# Designing a minibinder against a bacterial DUF4256 domain-containing protein

The target was a DUF4256 domain-containing protein from bacteria.

Target sequence: MPHRKSLCYDEEARLKRKKNPPTGGVVTAAKKLGAHLLDEEDYLLLQSVGDFDLKCSCLLATPAGVRKLGGAVFGDKRFGRAFIYHNTADCYYASRGYRLKVEIN

Starting binder sequence: MRRLLRVESASAPPPDRRRAARRIRLARRAARRLFRRLARLHPDEPKEAILFVVFRSSDDGDGGRFRFYLLVR

Predicted complex (target, then binder):
């Protein structure tokens, strides 16, 4: 996917970066694809049935309380175990960055 | 009952966001057909489904390639 490079959490965080600004935010990217970011529960469920993000990490739908304080949540899998981490919302990741879900009705 | 089903994956990475969105819509349609089939086979079970859209990263060898997993619970 050509738009996976240099993505931070959302547009607000992107606009705050002066040096090496990311190309976009994962919230907007998900919306434009017609899908939703995984939250922590979704991510742990996905990691329970497979092995993902073994070399990089995945930005997750971040709870409003965490985002209001300037943060964003992400996860990965190392040593056979899924981990949930945090960083500032303007932090970005090359080469991957997010995973999506679509509800089926 | 929890079931994880792989839905038909794309053979190559999409060249742009518009084609990526179309591919996701096609996978949703295929996943919905499969979900409805399962629902008909098990009419008395609670049925919820989530389609995971899994991007292949560069560390997975095929960067940008979509895989689709349908989780039925």
């Amino acid at each position: 996917m050509p738009h996976r490079k240099s993505l931070c959490y959302d547009e607000e965080a992107r606009l705050k970066r002066k040096k090496n600004p990311p190309t976009g935010g994962v919230v907007t990217a998900a919306k434009k694809l017609g899908a939703h970011l995984l939250d922590e529960e979704d991510y742990l469920l996905l990691q329970s049935v497979g092995d993902f993000d073994l070399k990089c990490s995945c930005l997750l739908a971040t709870p409003a309380g965490v985002r209001k304080l300037g943060g964003a949540v992400f996860g990965d899998k190392r040593f056979g175990r899924a981990f949930i981490y945090h960083n500032t919302a303007d932090c970005y990741y090359a080469s991957r960055g997010y995973r999506l879900k679509v509800e089926i009705n | 009952m929890r079931r994880l089903l792989r839905v038909e994956s794309a053979s190559a990475p999409p060249p742009d966001r518009r084609r990526a969105a179309r591919r996701i819509r096609l996978a949703r349609r295929a996943a919905r057909r499969l979900f409805r089939r399962l629902a008909r086979l098990h009419p008395d079970e609670p049925k919820e489904a989530i389609l995971f859209v899994v991007f292949r990263s560069s560390d997975d060898g095929d960067g940008g390639r979509f895989r689709f997993y349908l989780l039925v619970r």

All structures and binding outcomes described here were predicted computationally, and none was measured.

## The first strand and the central pairing strand

Trial 1 made the binder changes L4I and P14N. L4, in the first strand, rested against target V49, while loop residue P14 had no consistent partner. Predicted binding was weaker. I4 still met V49, N14 only grazed target M1, and binder A21 lost contact with target L33. These small differences did not clearly explain the result.

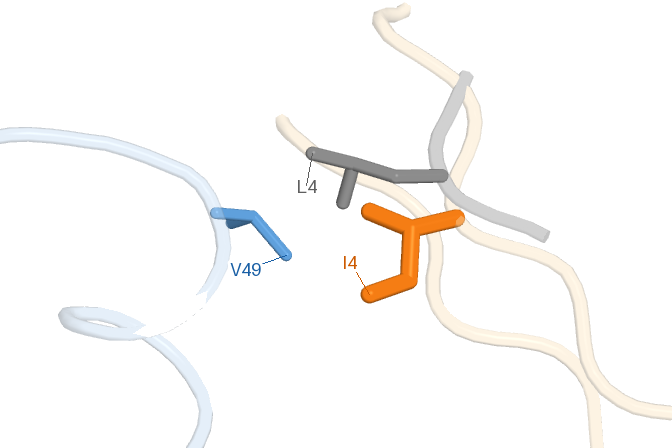
L4I beside target V49, with the old side chain gray, the new one orange and target residues blue. Here and below, any dashes link polar atoms that lie close in one sampled model; the discussion ignores those that don't recur across predictions.

Trial 2 returned to the starting design with A49G and D59I. A49, in the second strand, touched target I104 and hydrogen-bonded to it backbone to backbone; loop residue D59 bonded to the backbone of target K55. The pair was predicted to be very harmful. The binder shifted, G49 kept only its backbone bond, and I59 lay against target S95. Lost packing, a more flexible strand or the missing polar anchor could each have contributed.

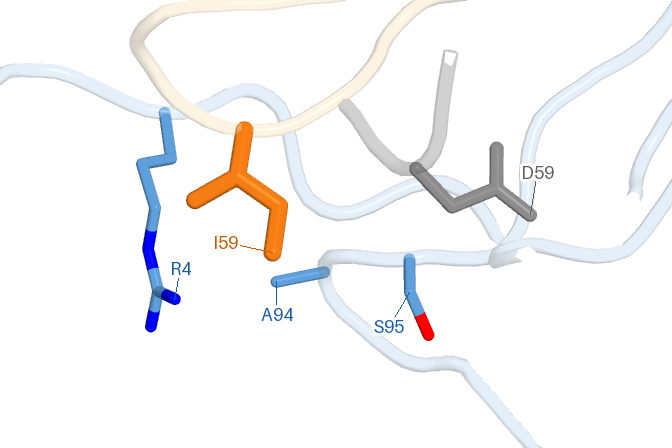
D59I near target R4, A94 and S95, with the old binder laid onto the new pose.

Trial 3 combined L4K with V53L. L4 touched target V49, and V53, in the second strand, both packed against target L100 and paired with its backbone. Predicted binding was much weaker, and no reliable complex emerged. Lysine may have been unsuited to a nonpolar contact, and leucine favors strands less than valine does, but the effects were not separated.

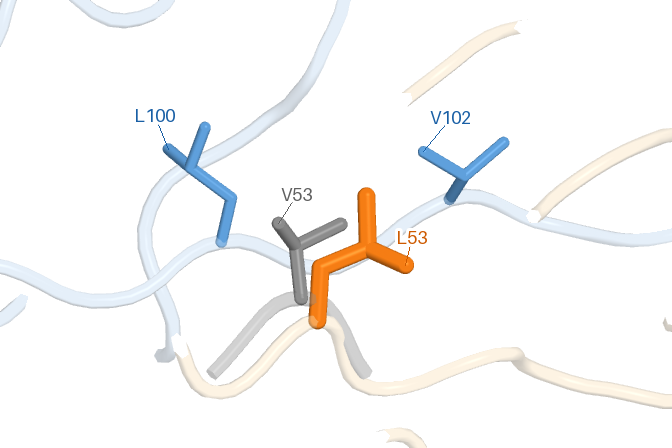
V53L with target L100 and V102.

## The helix and the region after the central strand

Trial 4 tested A21V, where the helix met target L33, and G64A, in a loop that skimmed target M1. The changes were predicted to be harmless but brought no gain, and were not kept. Both residues retained their partners, suggesting room for slightly larger side chains.

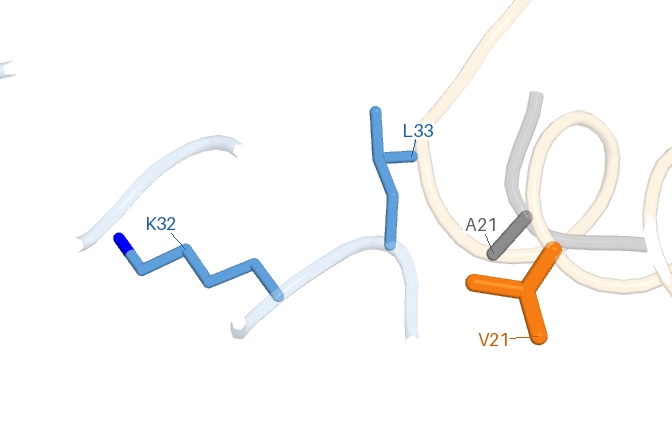
A21V near target K32 and L33.

In trial 5, R56K and G64D replaced residues that only brushed target R4 and M1, respectively. Predicted binding was about the same, so the starting design stood. K56 lightly touched target H3, and D64 packed and hydrogen-bonded with it. A new bond to this end of the target apparently added little.

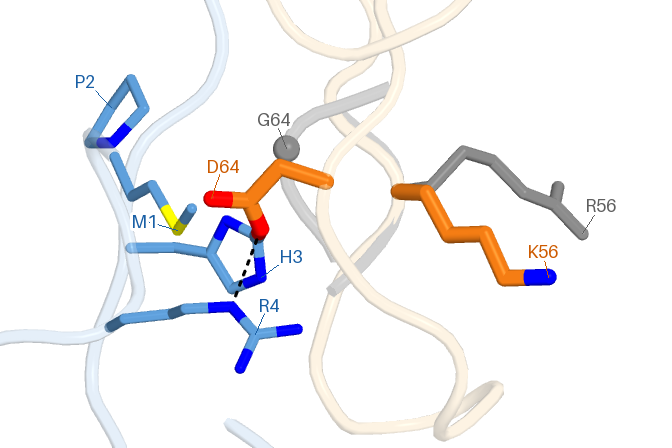
R56K and G64D with target M1, P2, H3 and R4.

Trial 6 changed the helix with I24F and R32D. I24 had rested on target L33, and R32 on target I104. Predicted binding fell sharply, and the binder could not be placed with confidence. The aromatic ring may have crowded the interface, or the short, negative aspartate may have failed to replace arginine's long side chain.

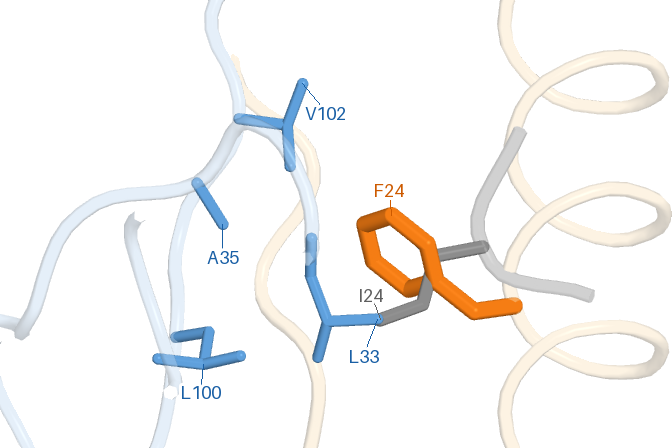
I24F among target L33, A35, L100 and V102.

Trial 7 introduced R56D and S57P where the second strand gave way to a loop. R56 scarcely reached target R4, and S57 had no regular contact. This combination was predicted to be helpful and became the best design so far. In a shifted pose, D56 formed a salt bridge with target R99, P57 packed against target R96 and G97, and binder F55 paired with the backbone of target Y98. A negative charge probably suited this arginine-rich area, while proline may have steadied the loop.

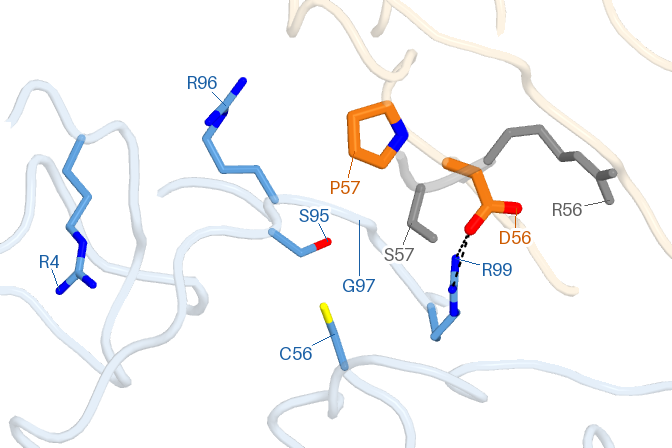
S57P and R56D with target R4, C56, S95, R96, G97 and R99.

## The central strand and its neighbors

Trial 8 added V54F and F55V to that design. V54 touched target L46, F52 and R99; F55 packed on target Y98 and made backbone hydrogen bonds involving Y98 and R99. Predicted binding was stronger, and both changes were carried forward. Each position kept its partners. Binder R2 gained contacts with target S48 and V49, and binder L4 reached target F52, although binder A49 lost its backbone bond. The ring at 54 plausibly filled the nonpolar patch better, with valine at 55 favoring a regular strand.

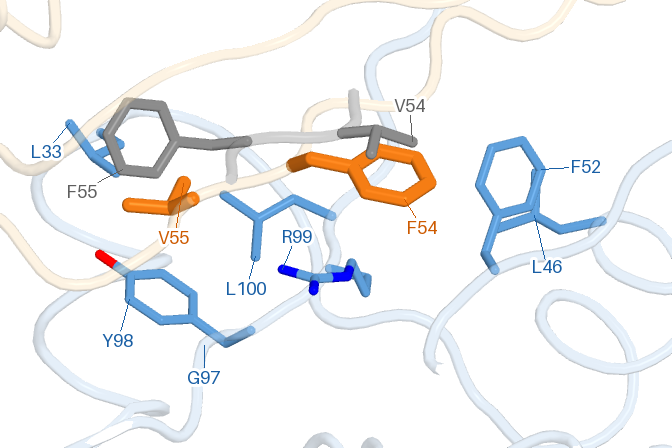
F55V and V54F with target L33, L46, F52, G97, Y98, R99 and L100.

Trial 9 tried R2K and V53I. R2 hydrogen-bonded to target S48 and touched V49, while V53 paired with target L100. Predicted binding hardly changed, and neither was retained. K2 lacked the hydrogen bond but touched target L45 and V49. I53 kept the pairing and also reached target V102. Isoleucine, branched next to the backbone like valine, appeared to be an acceptable substitute.

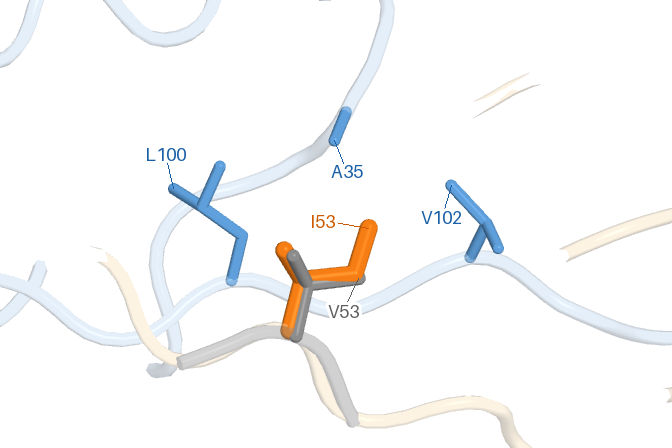
V53I with target A35, L100 and V102.

Trial 10 paired D56N with R67G. D56 formed the salt bridge with target R99, whereas R67, in the third strand, put a positive charge near that same arginine. The changes were predicted to be harmful. N56 made only glancing contact with target G97 and R99, G67 had no steady partner, and the helix lost several contacts with target I104. Losing the salt bridge may have outweighed any relief of repulsion, though glycine could also have loosened the sheet.

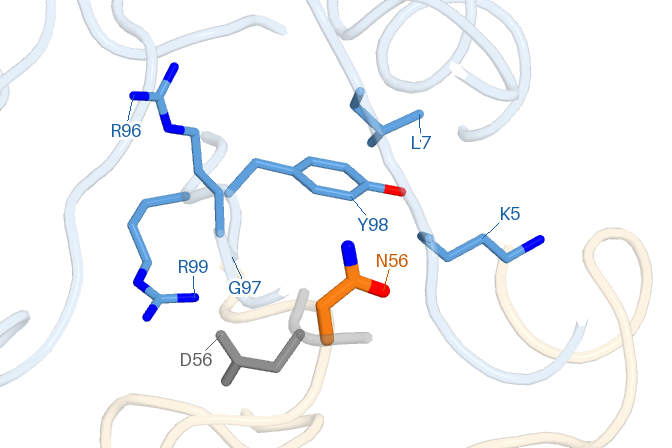
D56N near target K5, L7, R96, G97, Y98 and R99.

Trial 11 made V53P and L71M. V53 paired with target L100, and L71, in the third strand, lay against target L45 and V49. Predicted binding was far weaker, with no dependable pose. Proline lacks the amide hydrogen used in strand pairing, making it the likelier cause, although methionine was not tested alone.

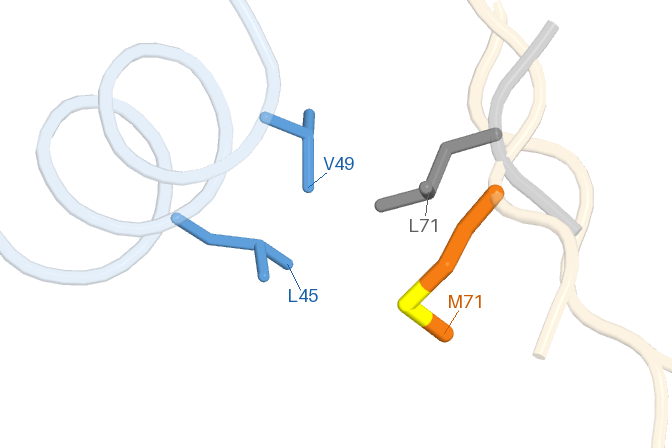
L71M near target L45 and V49, with the variant laid onto the earlier design's pose.

Trial 12 combined I24V, at the helix contact with target L33, and D60A, at a loop position without a steady partner. The pair was predicted to be harmless, without displacing the best design so far. V24 still reached L33, and A60 remained free. The helix lost the same target I104 contacts as in trial 10, suggesting that their loss alone did not explain that earlier result.

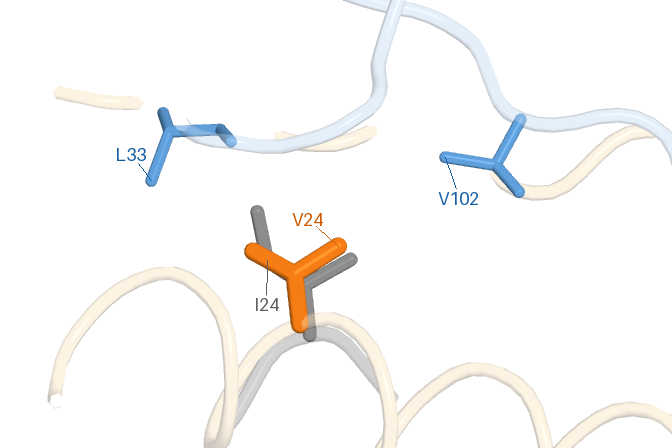
I24V with target L33 and V102.

In trial 13, I50S and F54E altered the second strand. I50 lightly touched target L45, K101 and V102, and F54 packed against target L46, F52 and R99. Predicted binding weakened. S50 grazed target I104, while E54 formed a salt bridge with R99 but lost both nonpolar partners. Binder A31, F35 and A49 also lost their packing on I104. The added charge pair apparently could not repay the lost hydrophobic contact.

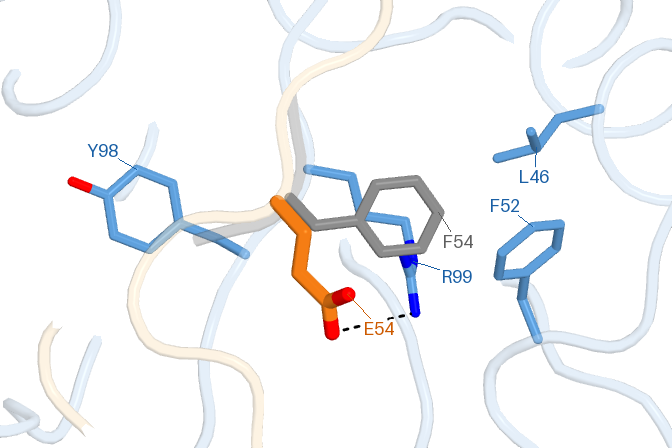
F54E with target L46, F52, Y98 and R99.

Trial 14 tested F54A and R67Y, replacing the ring that met target L46, F52 and R99 and the positive charge beside R99. These changes were predicted to be strongly harmful. A54 touched only target F52, Y67 found no consistent partner, and binder R2 and L4 lost the contacts gained in trial 8. This supported a need for nonpolar bulk at 54, although tyrosine may have shared the blame.

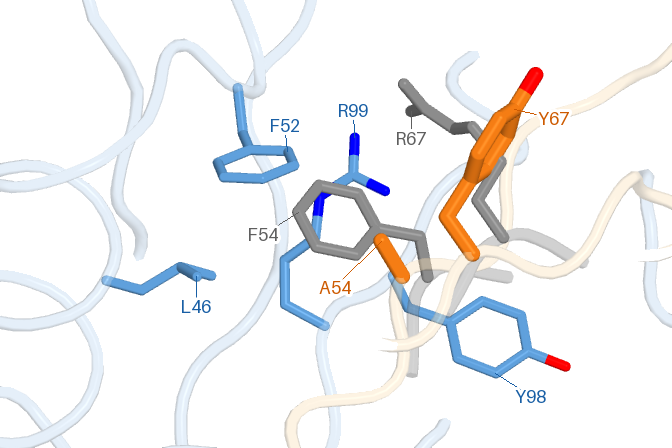
F54A and R67Y near target L46, F52, Y98 and R99.

Trial 15 made V55F and G61D. V55 packed on target Y98 and made backbone hydrogen bonds involving Y98 and R99; loop residue G61 just reached target K5. The result was weaker predicted binding. F55 kept the packing but lost the bonds, D61 had no steady contact, and binder F66 left target L33. Since F55 had made those bonds in trial 7, the difficulty may have come from combining it with F54, or from D61.

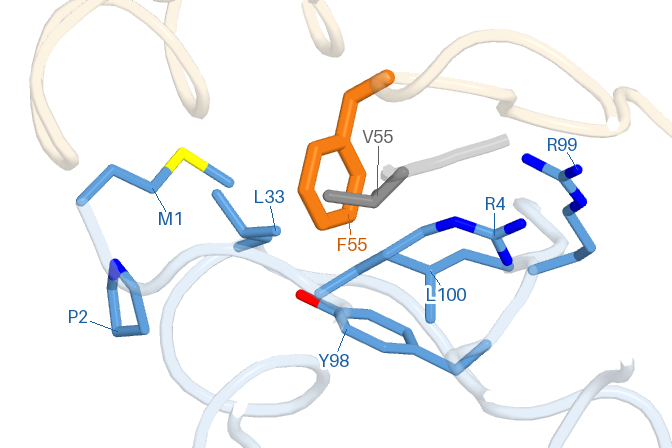
V55F with target M1, P2, R4, L33, Y98, R99 and L100.

## The sheet face and the flanking helix

Trial 16 placed lysines in the third strand through R67K and L71K. R67 sat near target R99, and L71 covered target L45 and V49. Predicted binding dropped steeply. The pose shifted, K67 made no lasting contact, K71 retained only L45, and binder R2 lost target S48 and V49. A charge on this nonpolar patch was a likely cause, though neither change was isolated.

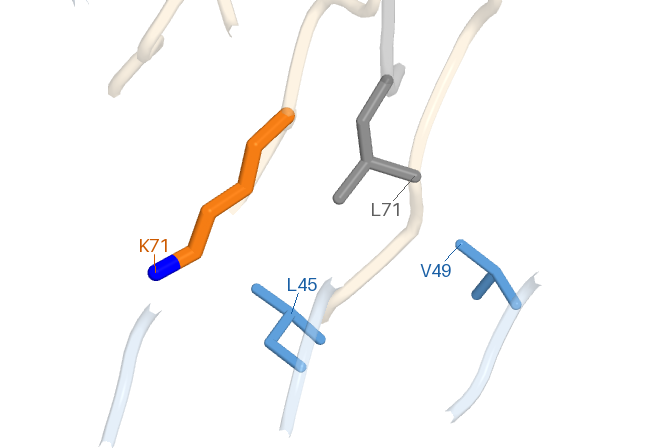
L71K beside target L45 and V49.

Trial 17 used V53S and D56I, at the residues that paired with target L100 and formed the salt bridge with target R99. The predicted effect was very harmful. S53 kept its backbone bond but no longer packed on L100, and I56 lay against target R4, G97 and Y98. As the binder shifted, its F54 lost target L46 and F52, and its V55 stopped pairing with Y98. Binder D62 took up a salt bridge with R99, which apparently did not compensate for the disrupted strand.

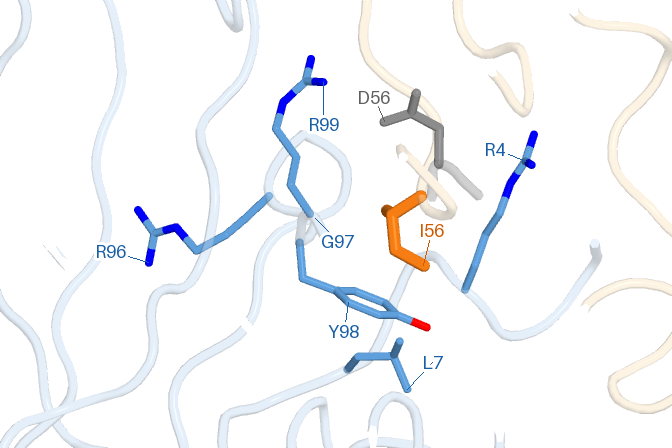
D56I with target R4, L7, R96, G97, Y98 and R99.

Trial 18 combined L4I with A31K. L4 rested on target V49 and F52, and helix residue A31 on target I104. Predicted binding was weaker. I4 had no steady contact, and K31 only skimmed I104. Both trials containing L4I fared worse, hinting that leucine's shape suited this position, but each included another change.

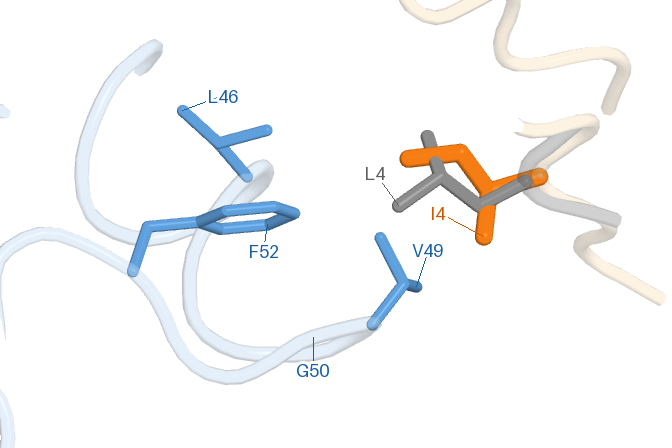
L4I near target L46, V49, G50 and F52.

## What the target wants from a binder

The best design overall came from trial 8 and carried V54F, F55V, R56D and S57P. Its predicted binding was much stronger than that of the starting design, and its interface was modelled with confidence.

Final binder sequence: MRRLLRVESASAPPPDRRRAARRIRLARRAARRLFRRLARLHPDEPKEAILFVFVDPSDDGDGGRFRFYLLVR

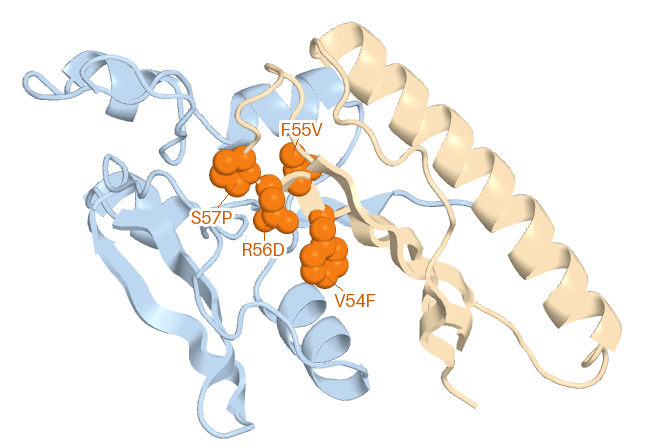
The final complex, with the target pale blue, the binder pale orange and side chains that differ from the start shown as orange spheres.

The predictions favor a binder strand that pairs with the target's backbone, with binder L51, V53 and V55 opposite target V102, L100 and Y98. Position 53 suits valine or isoleucine. Position 54 favors a large nonpolar side chain such as phenylalanine against target L46 and F52, with compact valine beside it at 55. At the strand's end, the preferred combination is aspartate at 56, facing target R99, and proline at 57.

Around this strand, the models favor nonpolar cover from binder L4 and L71 over target L45, V49 and F52, and modest aliphatic side chains at binder positions 21 and 24 against target L33. Binder A31, R32, F35 and A49 surround target I104.

The predictions argue against proline, serine or leucine at 53, small or charged residues at 54, loss of the negative charge at 56, and lysine at the nonpolar contacts made by 4 and 71. Because changes were tested in pairs, these preferences are inferences, best supported where several trials agreed.